Mutations in a helical minibinder against a Raineyella N-acetyltransferase domain-containing protein

The site on this Raineyella N-acetyltransferase domain-containing protein poses a problem of mixed chemistry. Hydrophobic side chains lie among acidic and basic ones, across helix, strand and loop, so a binder must cover nonpolar surface while accommodating nearby charges. All structures and binding effects described here are computed rather than measured.

Target sequence: MELRWAGPEDAALVEEALLGIADADPAQPAAGLEQLRGDPALSRCPVDFAAEGAAAEEVAPRRPFGVVAELAGRPVGLVWTVFSPADAPGPGFVSAEAPEVRLWVRDGFRGRGIGRTLLGSLVLEAQARRLPGLSVSVDAFSPAVRLFFEAGFRTVGAGGHGETMLLSLR

Starting binder sequence: SKYRRKLRKLKKAFERIKERFNEFAEELAQREIRIFLSGDPDEREELEKEWDAQFKVQEQLRKKFRKLKKKFQSLFKKFKEEEEQQ

The two are predicted to dock like this:
Amino acid sequence: MELRWAGPEDAALVEEALLGIADADPAQPAAGLEQLRGDPALSRCPVDFAAEGAAAEEVAPRRPFGVVAELAGRPVGLVWTVFSPADAPGPGFVSAEAPEVRLWVRDGFRGRGIGRTLLGSLVLEAQARRLPGLSVSVDAFSPAVRLFFEAGFRTVGAGGHGETMLLSLR
Amino acid sequence: SKYRRKLRKLKKAFERIKERFNEFAEELAQREIRIFLSGDPDEREELEKEWDAQFKVQEQLRKKFRKLKKKFQSLFKKFKEEEEQQ
């Protein structure tokens, strides 16, 4: 299994991941891509990943970043950050300085530690960028809560689409 | 019908589990967000010990909730099938 940074070429993969997250999350109704695009509480923020090899000064403080997991060149998982403005918050919003995490693993590839590896890599990059934290919205009764708890995320409240968890990075 | 009464009982059980879940986590969640906003790490180690204990209880409640949800979904399907035959 190989990891790479998400880049501008991954827009279609992000859409696939959002559909997969929406279908798997019992706190969110099953949704097609059209419904996701029309609902800002459930929708993606625009994804503007830096191109590979971009100079460090081109990485804005609030520029999203992500990691792709591949098996034999095929994407099987994706984790990324979404920075929401305070007047249009995502479901896991805590503060404008702490981006929300989206995590997806392709059906048939779960249970192999891919999600844990992706999340660990994202956390290391968030620390390198000196982010004060990361947040996530997850169904409070999903098995995925254990994954986030083991990574250091802790519950900070309930949102309209599930439980909000926060990883404080100091 | 008998399905309607059973479904109401399961709905009440869901709400009771959610209330217990929030009650156990509420105080710790408030401390977590306060530490994050203030930047004060003084209580981090003790808070982590309390989270470890509370997460154990939360995991038990998650298991109960998932079992009841499957039962509700199965029973709701039968309820809908009965209505469609009438």
């Amino acid at each position: 299994m190989e990891l790479r940074w998400a880049g501008p070429e991954d827009a279609a993969l992000v859409e696939e991941a959002l559909l997969g997250i929406a279908d798997a999350d019992p706190a969110q109704p099953a949704a097609g891509l059209e419904q996701l695009r029309g609902d800002p509480a459930l929708s993606r923020c625009p994804v503007d990943f830096a191109a590979e090899g971009a100079a460090a000064e081109e990485v804005a403080p609030r520029r999203p970043f992500g990691v792709v997991a591949e098996l034999a060149g095929r994407p099987v998982g994706l984790v990324w950050t979404v920075f929401s403005p305070a007047d249009a918050p995502g479901p896991g919003f805590v503060s404008a300085e702490a981006p929300e995490v989206r995590l997806w693993v392709r059906d048939g590839f779960r249970g192999r530690g891919i999600g844990r590896t992706l999340l660990g890599s994202l956390v290391l990059e968030a620390q390198a960028r000196r982010l004060p934290g990361l947040s996530v919205s997850v169904d409070a009764f999903s098995p995925a809560v254990r994954l986030f708890f083991e990574a250091g995320f802790r519950t900070v409240g309930a949102g309209g689409h599930g439980e909000t968890m926060l990883l404080s990075l100091r | 019908s008998k399905y309607r009464r059973k479904l109401r009982k399961l709905k009440k059980a869901f709400e009771r589990i959610k209330e217990r879940f929030n009650e156990f986590a509420e105080e710790l969640a408030q401390r977590e967000i306060r530490i994050f906003l203030s930047g004060d790490p003084d209580e981090r180690e003790e808070l982590e010990k309390e989270w470890d204990a509370q997460f154990k209880v939360q995991e038990q409640l998650r298991k109960k909730f998932r079992k009841l949800k499957k039962k509700f979904q199965s029973l709701f399907k039968k309820f809908k099938e009965e209505e469609e035959q009438q």

Each mutant is made from, and compared with, the best design so far. Mutated positions belong to the binder, whose first helix includes positions 15 to 36 and whose second includes 44 to 69.

Mutant 1. Taken together, A to P at position 29 and R to K at position 66 appear to disfavor predicted binding. P29 still touches target V156, but K66 loses the arginine's hydrogen bond to the backbone of target F141, and the binder shifts. Proline may also strain the first helix. The starting design is kept.

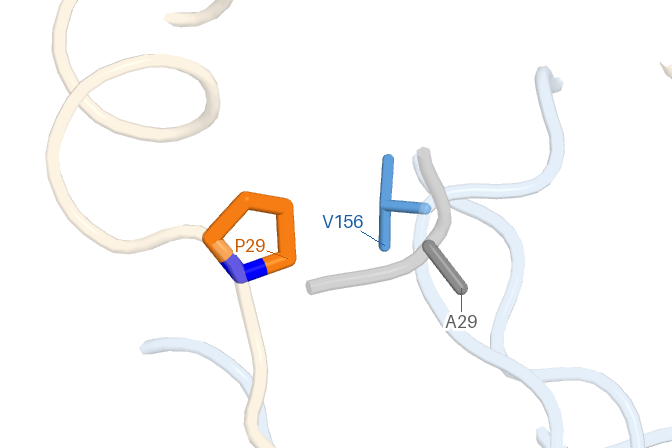
A to P at position 29 beside target V156, with the old binder overlaid on the new pose; old side chains are gray, new ones orange and target residues blue. Here and below, any dashes link polar atoms that lie close in one sampled model; the description keeps to bonds found in a majority of the models.

Mutant 2. In the modelling, I to W at position 33 with F to V at position 65 appears to compromise binding severely. I33 originally rests on target V156, and F65 on target F141. The mutant cannot be placed reliably, so crowding by tryptophan and lost aromatic packing are only possible explanations.

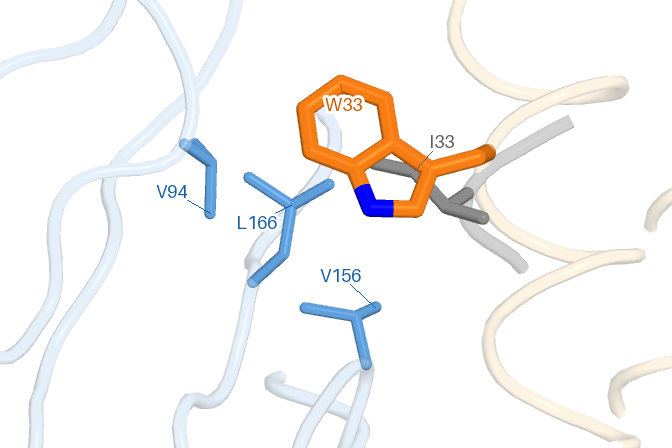
I to W at position 33, with target V94, V156 and L166.

Mutant 3. Were the binder to take on R to E at position 62 and K to F at position 69, the predicted result would be a large loss of binding. K69 has no stable contact, whereas R62 hydrogen-bonds to the target's A140 backbone, lies against F141 and V145, and pairs with E163. No dependable pose emerges, but glutamate would plausibly repel that acidic partner.

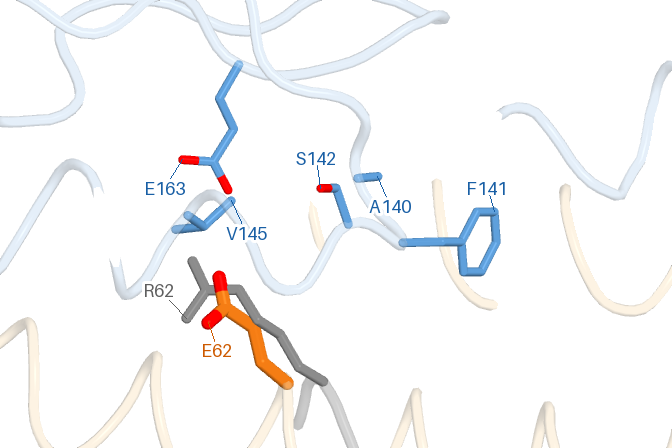
R to E at position 62, with target A140, F141, S142, V145 and E163.

Mutant 4. As a pair, E to R at position 48 and E to W at position 59 appear to disfavor computed binding. The glutamates form salt bridges with target R154 and R146, respectively. R48 instead puts positive charge beside R154, while W59 lies against target P143, V145 and R146, and the pose moves. The added packing apparently fails to repay the lost charge pairing.

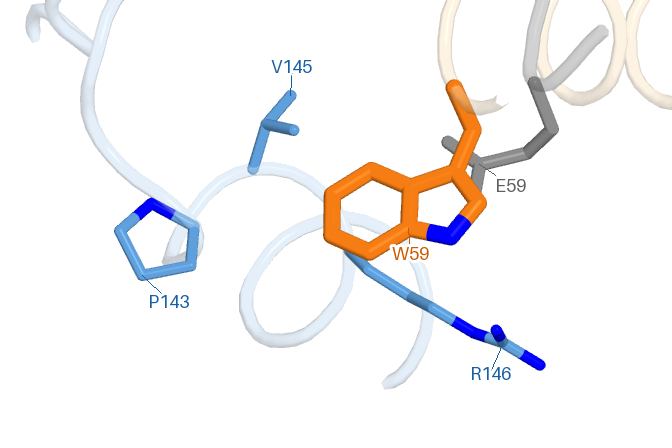
E to W at position 59, with target P143, V145 and R146.

Mutant 5. By the calculation, E to R at position 32 with R to E at position 44 appears to compromise binding greatly. E32 lies against target R154 and V156, while R44 only grazes target S168. The mutant's placement is too uncertain to read, though R32 could be repelled by R154.

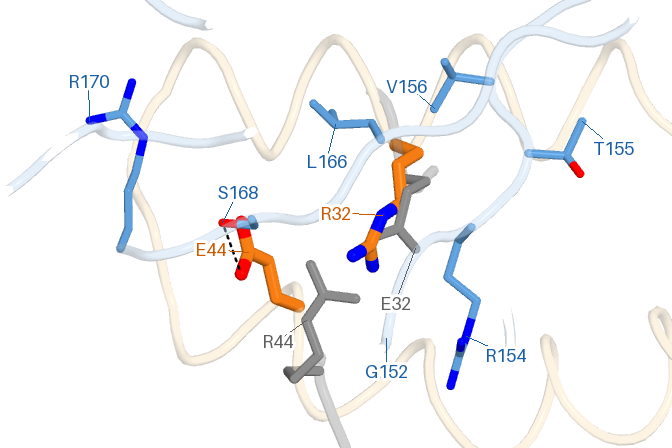
E to R at position 32 and R to E at position 44, with target residues including R154, V156 and S168.

Mutant 6. With F to L at position 21 and A to G at position 29, the expected result is essentially no change in binding. L21 keeps target F141 but gives up the phenylalanine's contacts with A140 and E163, and G29 scarcely reaches target V156. New packing of binder A25 on target T155 may compensate. The starting design stays.

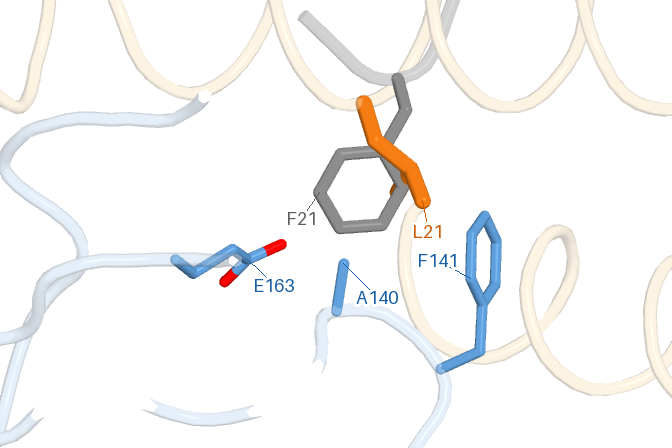
F to L at position 21, with target A140, F141 and E163.

Mutant 7. Taken together, E to R at position 32 and R to P at position 62 appear to disfavor predicted binding strongly. No reliable pose is found. Proline cannot reproduce the arginine's bonds to target A140 and E163 and may bend the second helix. However, R32 also occurs in mutant 5, so either mutation could be responsible.

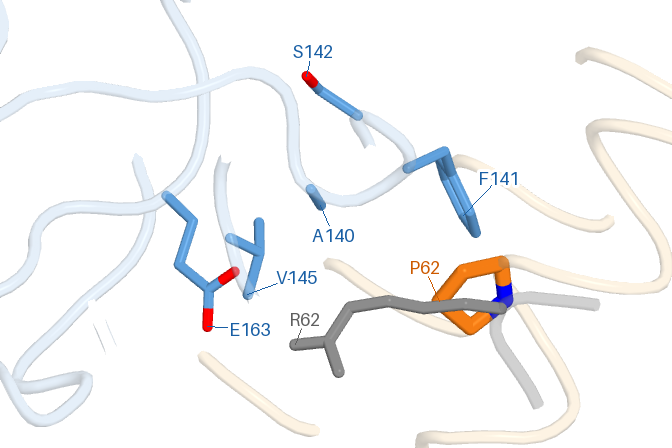
R to P at position 62, with target A140, F141, S142, V145 and E163.

Mutant 8. In the modelling, K to Y at position 18 with A to V at position 25 appears to boost binding. K18 touches only target F141, whereas Y18 also packs against and hydrogen-bonds to target H161. V25 reaches target T155, where alanine has no lasting contact. These gains seem to outweigh losses that include binder R62's salt bridge to target E163. Both mutations are carried forward.

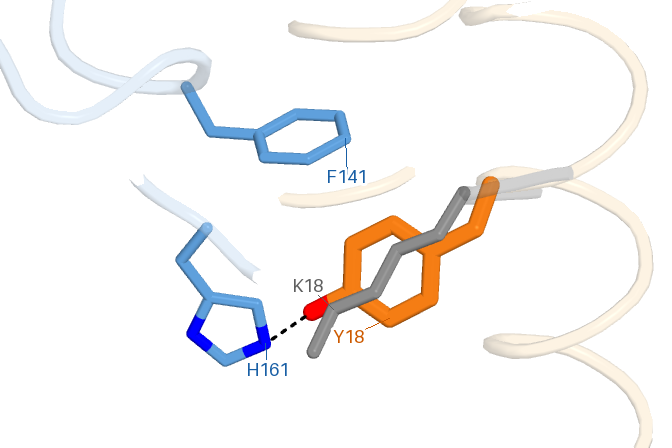
K to Y at position 18, with target F141 and H161.

Mutant 9. Were the binder to take on E to D at position 48 and W to F at position 51, predicted binding would hardly change. D48 preserves the salt bridge to target R154, and F51 stays on target F149 and R154, though it loses T155. Keeping the charge and an aromatic ring seems sufficient here. Mutant 8 remains the best design so far.

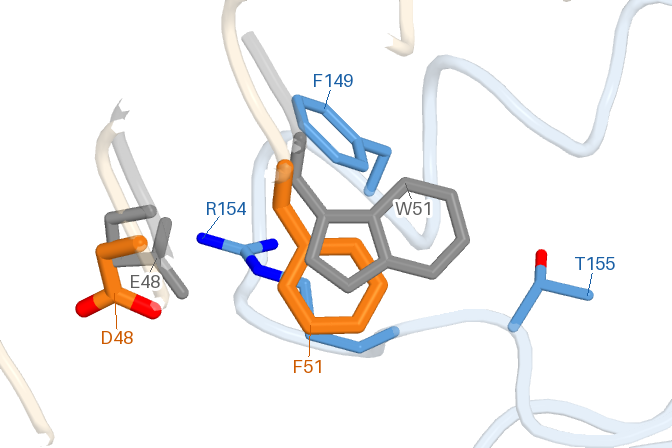
W to F at position 51 and E to D at position 48, with target F149, R154 and T155.

Mutant 10. As a pair, Y to Q at position 18 and F to W at position 21 appear to disfavor computed binding heavily. Q18 merely brushes target F141 and G160, losing the tyrosine's hold on H161. W21 keeps target A140 and F141 and adds E163. The contacts point to the missing tyrosine, although a cost from tryptophan cannot be excluded.

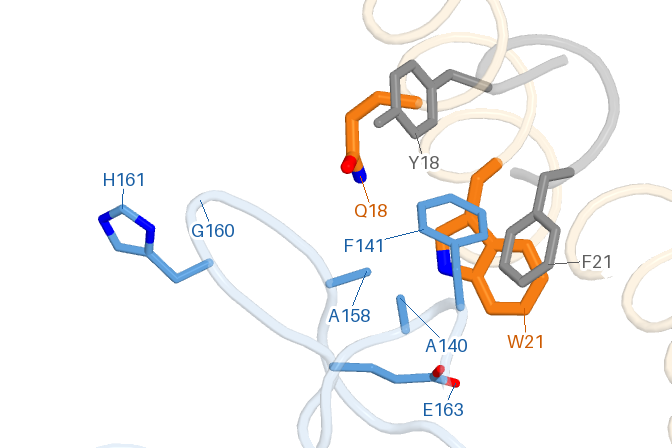
F to W at position 21 and Y to Q at position 18, with target residues including A140, F141, H161 and E163.

Mutant 11. By the calculation, Q to R at position 58 with F to W at position 65 appears to boost binding. Q58 hardly reaches target E163, but R58 forms a salt bridge with it, hydrogen-bonds to target T155 and the A140 backbone, and lies against F141 and V145. Long and positively charged, it takes over much of binder R62's original role. W65, like phenylalanine, rests on target F141, and binder E15 and Y18 gain hydrogen bonds to target H161 and D139, respectively. The mutations' separate shares are unknown, and both are carried forward.

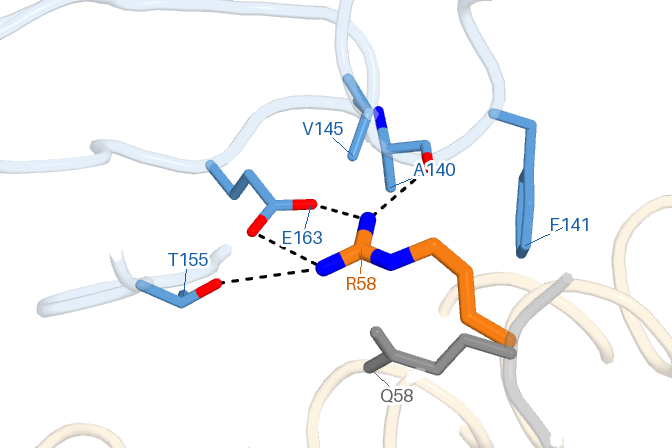
Q to R at position 58, with target A140, F141, V145, T155 and E163.

Mutant 12. With A to G at position 29 and K to N at position 69, the expected result is a large loss of binding. Glycine largely gives up alanine's packing on target T155 and V156, while N69 only skims target P26. The new bonds to target H161 and D139 also disappear. Because G29 is tolerated in mutant 6, and K69 has no stable contact, the size of the loss is not well explained.

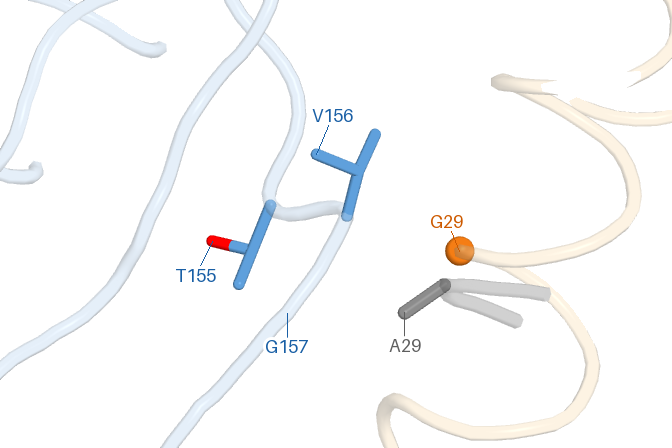
A to G at position 29, with target T155, V156 and G157.

Mutant 13. Taken together, N to D at position 22 and F to I at position 55 appear to disfavor predicted binding. N22 lies along target A158 and G159 and hydrogen-bonds to the G160 backbone; D22, whose side chain cannot donate a hydrogen bond, barely meets this stretch. I55 loses most of the phenylalanine's packing on target R146 and F149. Either loss could matter.

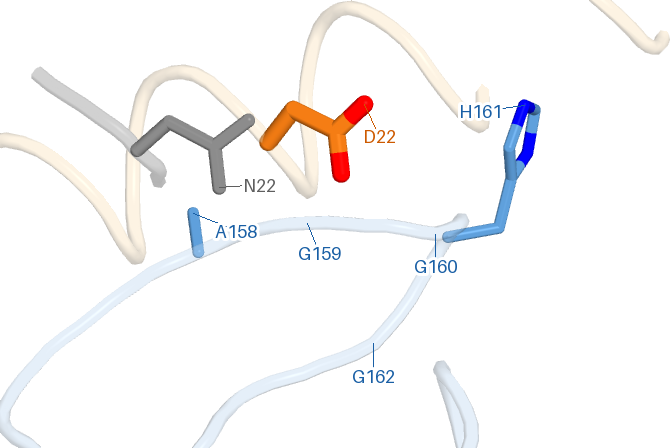
N to D at position 22, with target A158 through G162.

Mutant 14. In the modelling, Q to R at position 54 with F to Y at position 55 appears to compromise binding. Neither residue at position 54 engages the target steadily, and Y55 still lies on target R146 and F149. Binder V25 and R58 lose their contacts with target T155, but the local contacts do not show why.

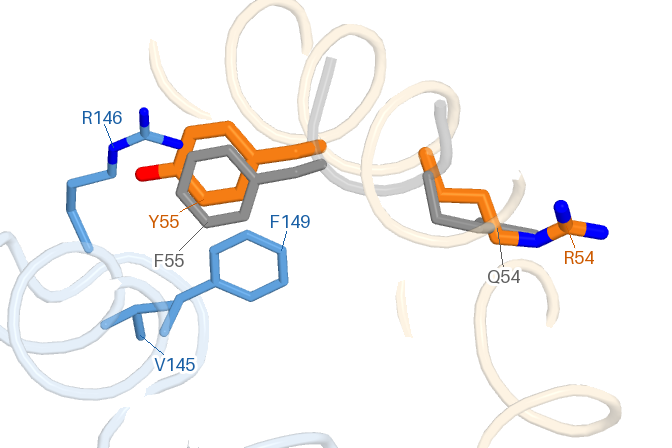
F to Y at position 55 and Q to R at position 54, with target V145, R146 and F149.

Mutant 15. Were the binder to take on E to A at position 15 and R to I at position 62, the predicted result would be a loss of binding. A15 gives up the glutamate's packing and hydrogen bond with target H161. I62 still touches target F141 but loses the arginine's bond to that backbone and its contact with P143. Nonpolar side chains cannot replace these bonds, which probably contributes.

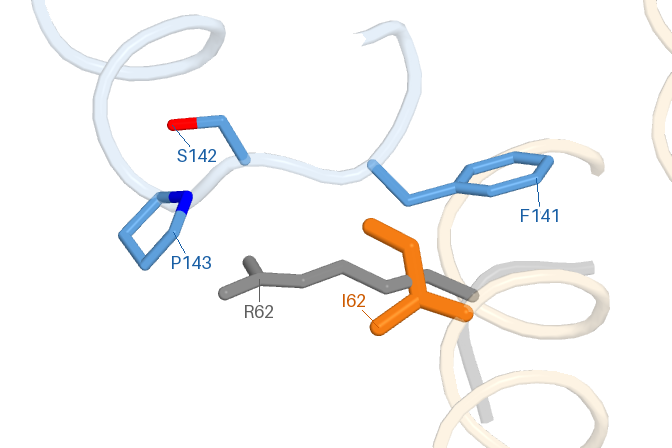
R to I at position 62, with target F141, S142 and P143.

Mutant 16. As a pair, F to E at position 36 and E to D at position 59 appear to be binding-neutral in the prediction. F36 covers target V94, P132, L166, S168 and R170, while E59 by now only grazes target R146. Neither replacement holds a stable contact. New packing by binder F21 and V25 around target A158, G162 and E163 may compensate. Neither mutation is kept.

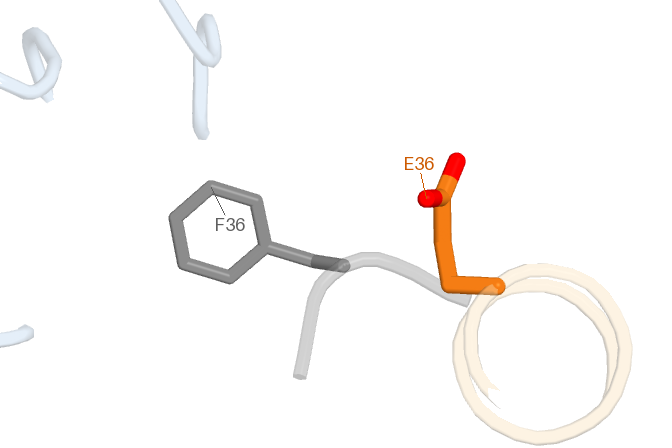
F to E at position 36, with the old binder overlaid on the new pose and no target residue close enough to draw.

The best design overall is mutant 11, which combines Y18, V25, R58 and W65. Its interface is modelled with confidence, and it is predicted to bind far better than the starting design.

Final binder sequence: SKYRRKLRKLKKAFERIYERFNEFVEELAQREIRIFLSGDPDEREELEKEWDAQFKVREQLRKKWRKLKKKFQSLFKKFKEEEEQQ

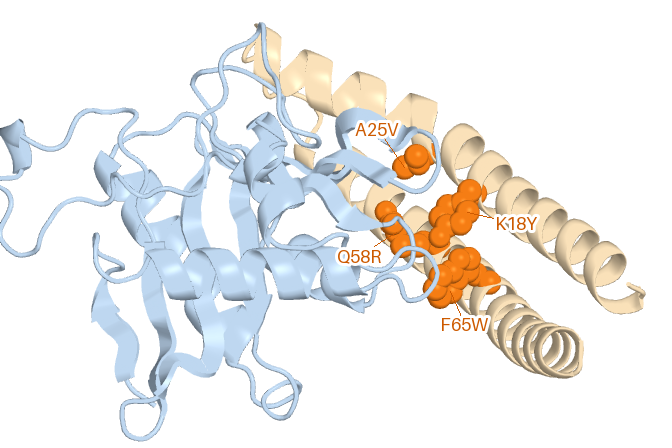
The final complex, with the target pale blue, the binder pale orange and side chains that differ from the start as orange spheres.

The predictions favor a binder that surrounds target F141 with large side chains and bonds to its polar neighbors. Binder Y18, F21 and W65 supply rings, with tyrosine also reaching target D139 and H161. Arginines at positions 58 and 62 suit the backbone of target A140 and F141, and R58 pairs with E163. Binder E15 and N22 add hydrogen bonds to target H161 and G160.

Elsewhere, the models favor aliphatic residues at binder positions 25, 29 and 33 against target T155 and V156, an acid at 48 for target R154, and an aromatic at 51 and phenylalanine at 55 against target F149. Binder F36 appears replaceable despite its broad contact. Since all mutations come in pairs, the cautions are inferences: avoid helical prolines, positive charge near target R154, negative charge near target E163, and removal of the tyrosine at 18 or the arginine at 62.